Engineer: Which surface of the target, a SnoaL-like domain from Enterobacterales, does this 67-residue minibinder cover?

Analyst: It covers a hydrophobic loop and its flanking helices near the C-terminus, plus a neighbouring arginine-rich loop. All structures and binding changes here are computed predictions, not observations.

Engineer: The target sequence is MSDAEALLARFTQFYTTLDAARLVDLPDVYHRDIHFIDPVGEHQGLSSLEAYFQRLISKLNTCCFTLTDIQHHDQQVSVCWQMAYAHPRLRRGALLRLEGISLLRFTEQRIIYQRDYYDMGAMLYEHIPLIGGVILQLKKRLQA

The starting binder is MNVTDEELAGMGPEDMEIKEEHGLTPKQLLEVVQRVVDKMLADPDPEEDALDKYDRILDEVIAEVLS

What comes of valine in place of both the binder's N-terminal Met1 and Tyr54 in helix 4?

Analyst: That variant is far inferior by the score, and no reliable binding arrangement emerges. Met1 rests on the target's Leu138, while Tyr54 covers Ile128, Pro129 and Ile131 and hydrogen-bonds to the Pro129 backbone. Losing that broad ring may be responsible, but the pair cannot isolate it.

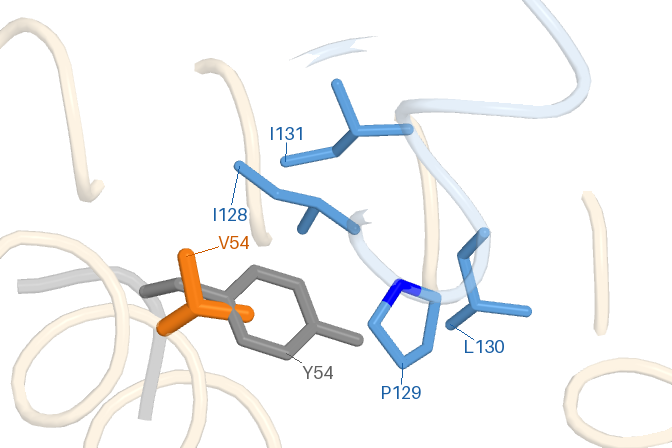
Valine in place of Tyr54 near target Ile128 to Ile131, with the old side chain gray, the new one orange and target residues blue. Only one of the repeated predictions is pictured each time, with dashes for its possible hydrogen bonds; the text counts only contacts that most of the models share.

Engineer: And alanine in place of Glu6 in helix 1, with proline in place of Asp55 in helix 4?

Analyst: The score is about level, so the parent sequence stays. Salt bridges to the target's Arg141 and Arg89 disappear, though Pro55 still touches Arg89. Other binder carboxylates pair with both arginines, which may make these two dispensable.

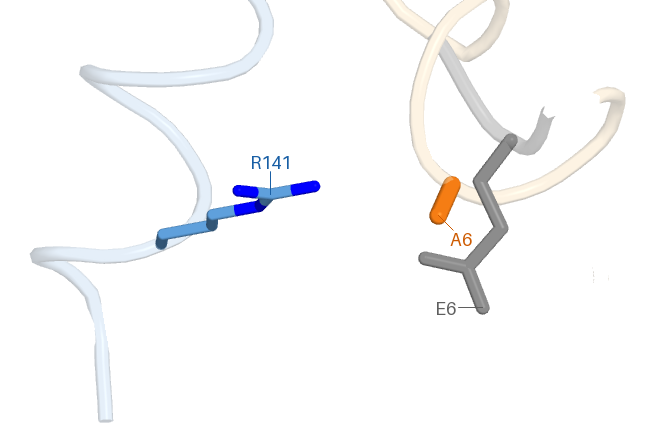
Alanine in place of Glu6, with target Arg141.

Engineer: What about alanine in place of Ile18, in helix 2?

Analyst: By the score it is far inferior, without a dependable model of the complex. Ile18 lies against the target's Leu130, and a methyl group probably cannot fill that space or support the helix as well.

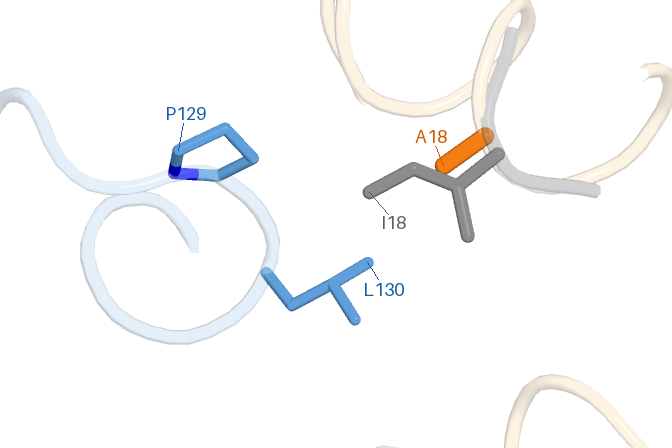
Alanine in place of Ile18, overlaid on the earlier design's pose, with target Pro129 and Leu130.

Engineer: How does phenylalanine in place of Leu29, in helix 3, fare?

Analyst: It is superior by the score and becomes the parent sequence. Leu29 only grazes the target's Leu130, whereas the ring packs against it. Better burial of that leucine apparently outweighs a lost contact between binder Glu14 and target Pro129.

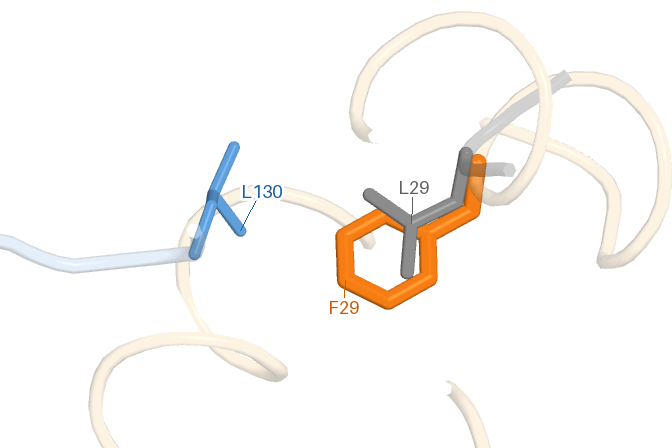
Phenylalanine in place of Leu29, with target Leu130.

Engineer: Take aspartate in place of Glu7 in helix 1, with glutamine in place of Leu51 in helix 4.

Analyst: The pair is far inferior by the score. Asp7 keeps the salt bridge to target Arg141 but no longer reaches Gln137. Leu51 nestles among the target's His87, Arg89, Leu90, Leu124 and Ile128; glutamine retains only Arg89 and Leu90. A polar amide likely suits this largely nonpolar pocket poorly, though either substitution could contribute.

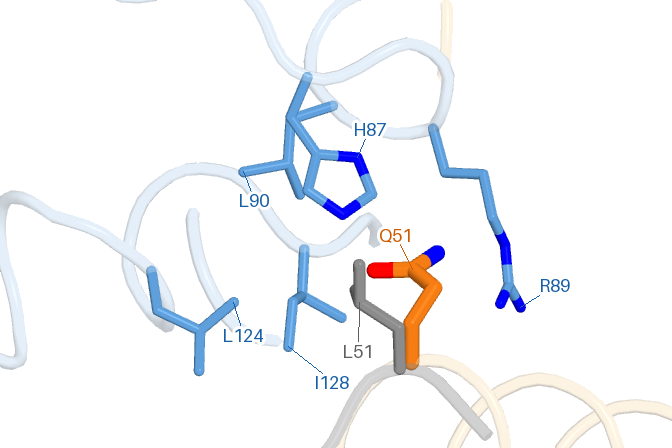
Glutamine in place of Leu51, with target His87, Arg89, Leu90, Leu124 and Ile128.

Engineer: What does glutamine in place of Glu14, in helix 2, do?

Analyst: It leaves the score essentially unchanged and is not kept. Glu14 skims the target's Arg91, Arg92 and Pro129; glutamine packs against Pro129 and hydrogen-bonds to the His127 backbone. Those gains may just offset losing a negative charge near arginines.

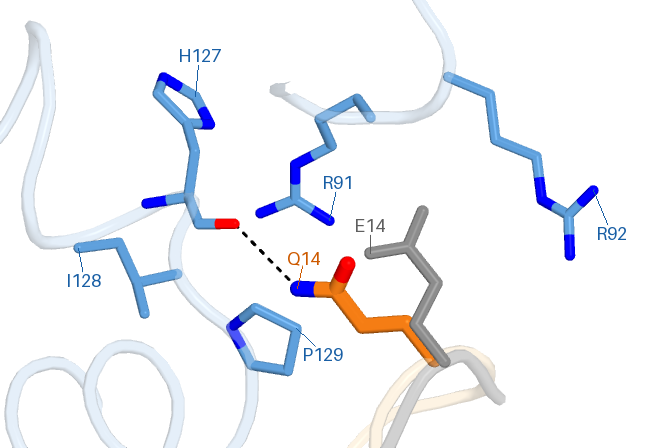
Glutamine in place of Glu14, with target Arg91, Arg92 and His127 to Pro129.

Engineer: And asparagine in place of Ala50, in helix 4?

Analyst: This one is inferior by the score. Nonpolar contact with the target's Tyr125 gives way to a hydrogen bond, while binder Leu51 loses target Leu124 and Glu7 loses its Arg141 salt bridge. The larger side chain may unsettle the fit, despite a new Glu14 salt bridge to target Arg91.

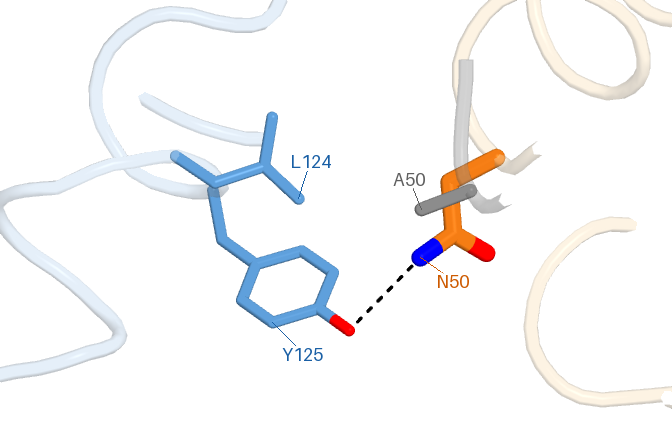
Asparagine in place of Ala50, with target Leu124 and Tyr125.

Engineer: What about valine in place of Met1 alone?

Analyst: The variant is superior by the score, making it the parent sequence. Methionine touches the target's Val134 and Leu138, and valine has no lasting contact, but the backbone of binder Asn2 now hydrogen-bonds to Arg141. The terminus may settle more favorably. This also implicates Tyr54 in the earlier double-valine result.

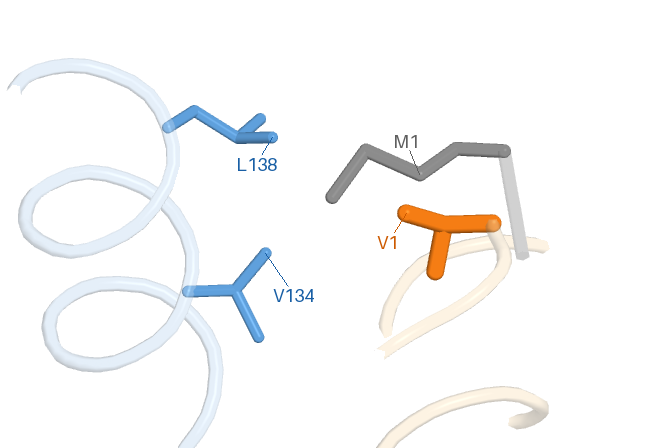
Valine in place of Met1, with target Val134 and Leu138.

Engineer: Consider alanine in place of Val33 in helix 3, with phenylalanine in place of Tyr54.

Analyst: Together they are far inferior by the score. Phe54 still covers the target's Ile128 to Ile131 but cannot hydrogen-bond to the Pro129 backbone. Position 33 has little target contact either way, though alanine might loosen the binder's own packing. The two effects cannot be separated.

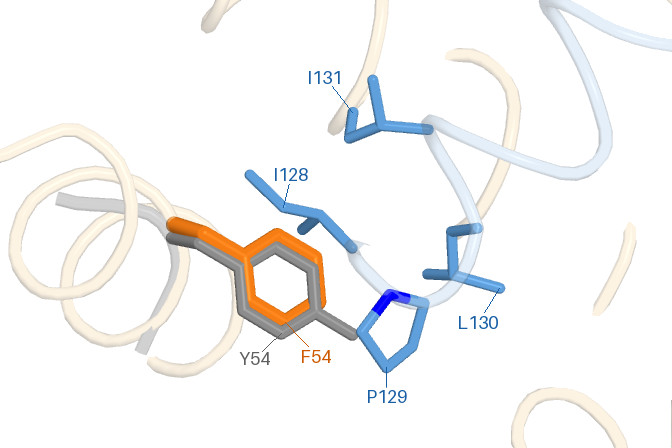
Phenylalanine in place of Tyr54, with target Ile128 to Ile131.

Engineer: How about arginine in place of Val37 in helix 3, with alanine in place of Leu58 in helix 4?

Analyst: By the score, that is far inferior. Val37 sits against the target's Ile131 and Val134; arginine reaches the Leu130 backbone but gives up Ile131. Ala58 loses leucine's faint contact with Leu130, and binder Asn2 and Glu7 release Arg141. Both a charge on this greasy patch and a new cavity could be costly.

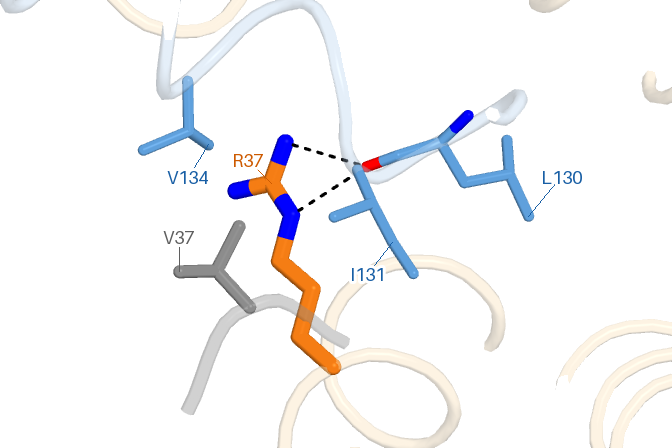
Arginine in place of Val37, with target Leu130, Ile131 and Val134.

Engineer: And arginine in place of Met11, in the loop after helix 1, with glutamine in place of Leu51?

Analyst: The result is far inferior by the score. Arg11 trades packing against the target's Leu130 and Gly133 for a hydrogen bond to the Leu130 backbone, and Gln51 touches only Arg89. Both variants carrying Gln51 fare badly, which suggests that position needs a hydrophobe, although neither isolates it.

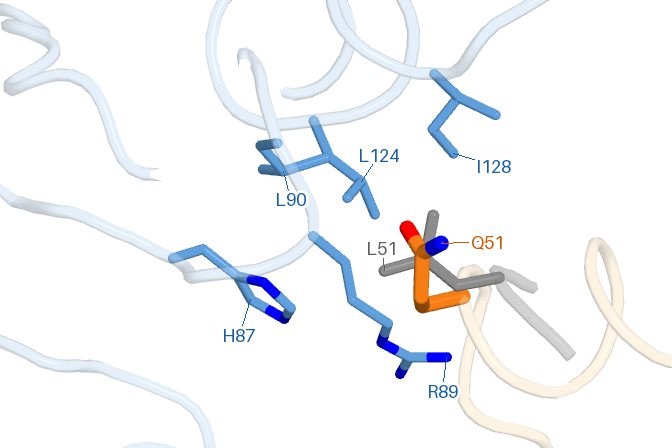
Glutamine in place of Leu51, with target His87, Arg89, Leu90, Leu124 and Ile128.

Engineer: What follows from histidine in place of Glu7?

Analyst: Histidine is inferior by the score. It touches the target's Gln137 and Leu138 but forfeits the Arg141 salt bridge, and binder Asn2 loses its hydrogen bond there. Glu6 pairs with Arg141 instead, apparently without making up the difference.

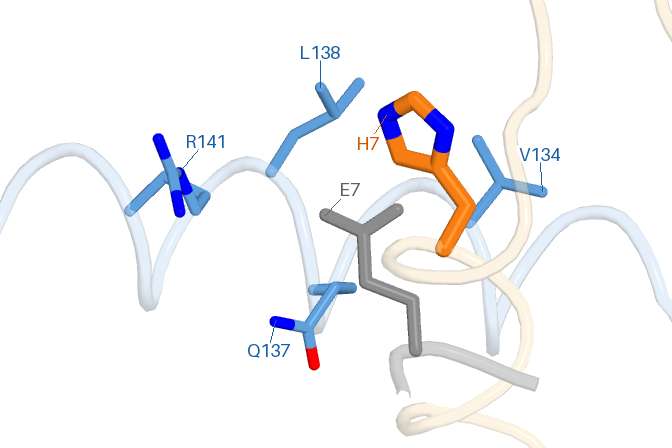
Histidine in place of Glu7, with target Val134, Gln137, Leu138 and Arg141.

Engineer: And tryptophan in place of Val3, in the N-terminal loop?

Analyst: It comes out inferior by the score. Valine brushes the target's Val134 and Arg141, while tryptophan finds no stable partner. Its bulk may displace the terminus, since binder Asn2 loses Arg141 and Glu7 loses Gln137.

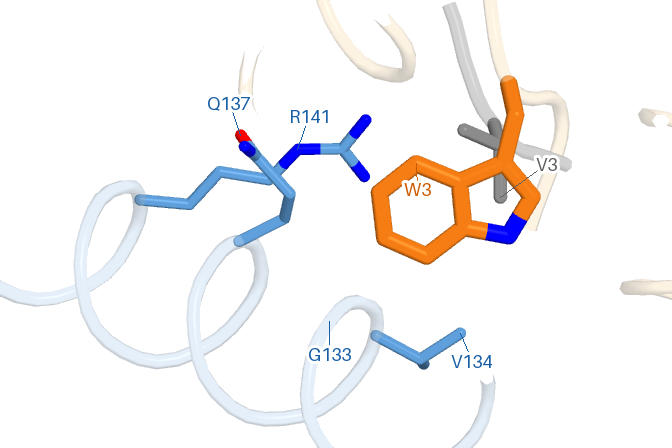
Tryptophan in place of Val3, with target Gly133, Val134, Gln137 and Arg141.

Engineer: What of lysine in place of Pro44 and glutamate in place of Asp49, in the loop before helix 4?

Analyst: The score hardly moves, and the parent sequence stands. Position 44 stays clear of the target, and either acid at 49 pairs with target Lys59, so charge seems to matter more than length there.

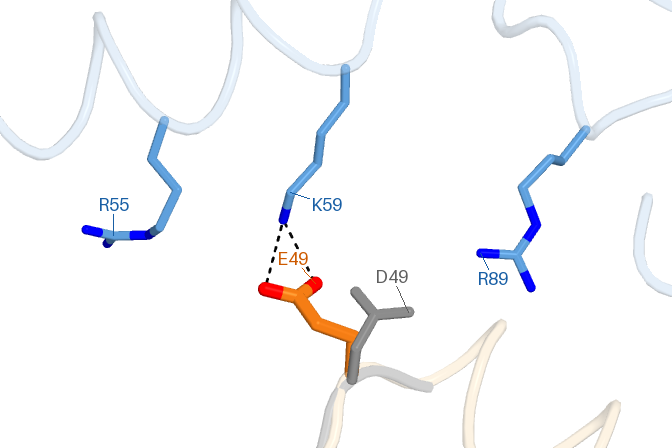
Glutamate in place of Asp49, with target Arg55, Lys59 and Arg89.

Engineer: How does tyrosine in place of Val36, in helix 3, compare?

Analyst: It is far inferior by the score. Tyrosine keeps valine's contact with target Leu130 and adds Ile131, but binder Tyr54 loses both its packing and its hydrogen bond at Pro129. The extra ring probably crowds an already filled site.

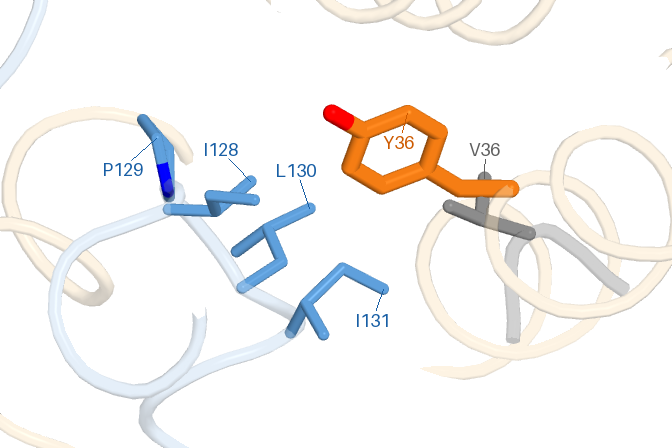
Tyrosine in place of Val36, with target Ile128 to Ile131.

Engineer: And glutamine in place of Glu14 together with phenylalanine in place of Leu58?

Analyst: This combination is superior by the score and becomes the parent sequence. Gln14 again engages the target's Pro129 and His127 backbone, Phe58 turns a glancing contact with Leu130 into real packing, and binder Met11 gains Val134. Since Gln14 alone is neutral in an earlier parent, the ring may matter more, but it is never tested alone.

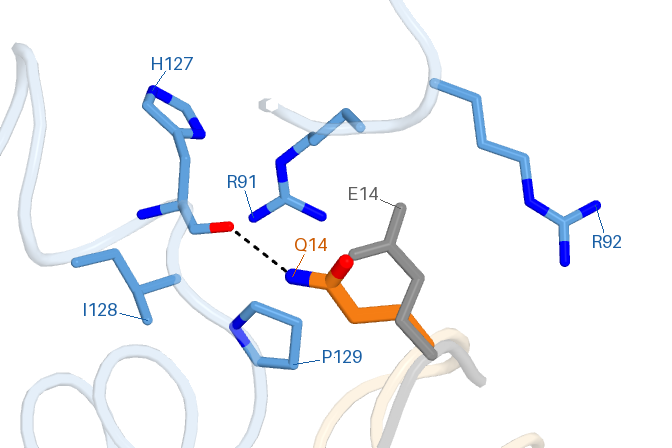
Glutamine in place of Glu14, with target Arg91, Arg92 and His127 to Pro129.

Engineer: Which design is best overall?

Analyst: That one, carrying Val1, Gln14, Phe29 and Phe58. It is far superior to the start by the score, with a confidently predicted interface: VNVTDEELAGMGPQDMEIKEEHGLTPKQFLEVVQRVVDKMLADPDPEEDALDKYDRIFDEVIAEVLS

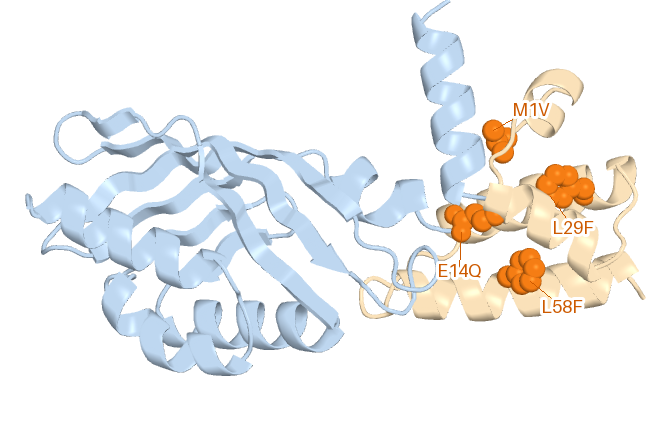
The final complex, with the target pale blue, the binder pale orange and side chains that differ from the start as orange spheres.

Engineer: So what does this target want from a binder?

Analyst: The predictions favor enclosing the target's Leu130 with nonpolar side chains: binder Met11, Ile18 and Val36, plus phenylalanines at 29 and 58, where leucine falls short. They favor Val37 and Met40 against target Ile131, leucine at 51 in the pocket by Leu90 and Leu124, and Tyr54 across Ile128, Pro129 and Ile131, although its hydrogen bond is absent from the final model.

Around the rim, binder acids meet target positive charges: Glu7 with Arg141, Glu17 with Arg92, and Asp49, Asp52 and Asp55 with Arg89, with Asp49 also reaching Lys59. The predictions argue against shrinking Ile18, adding bulk at 3, 36 or 50, removing the charge at 7 and, less certainly, trading hydrophobic packing at 11, 37 or 51 for polar groups.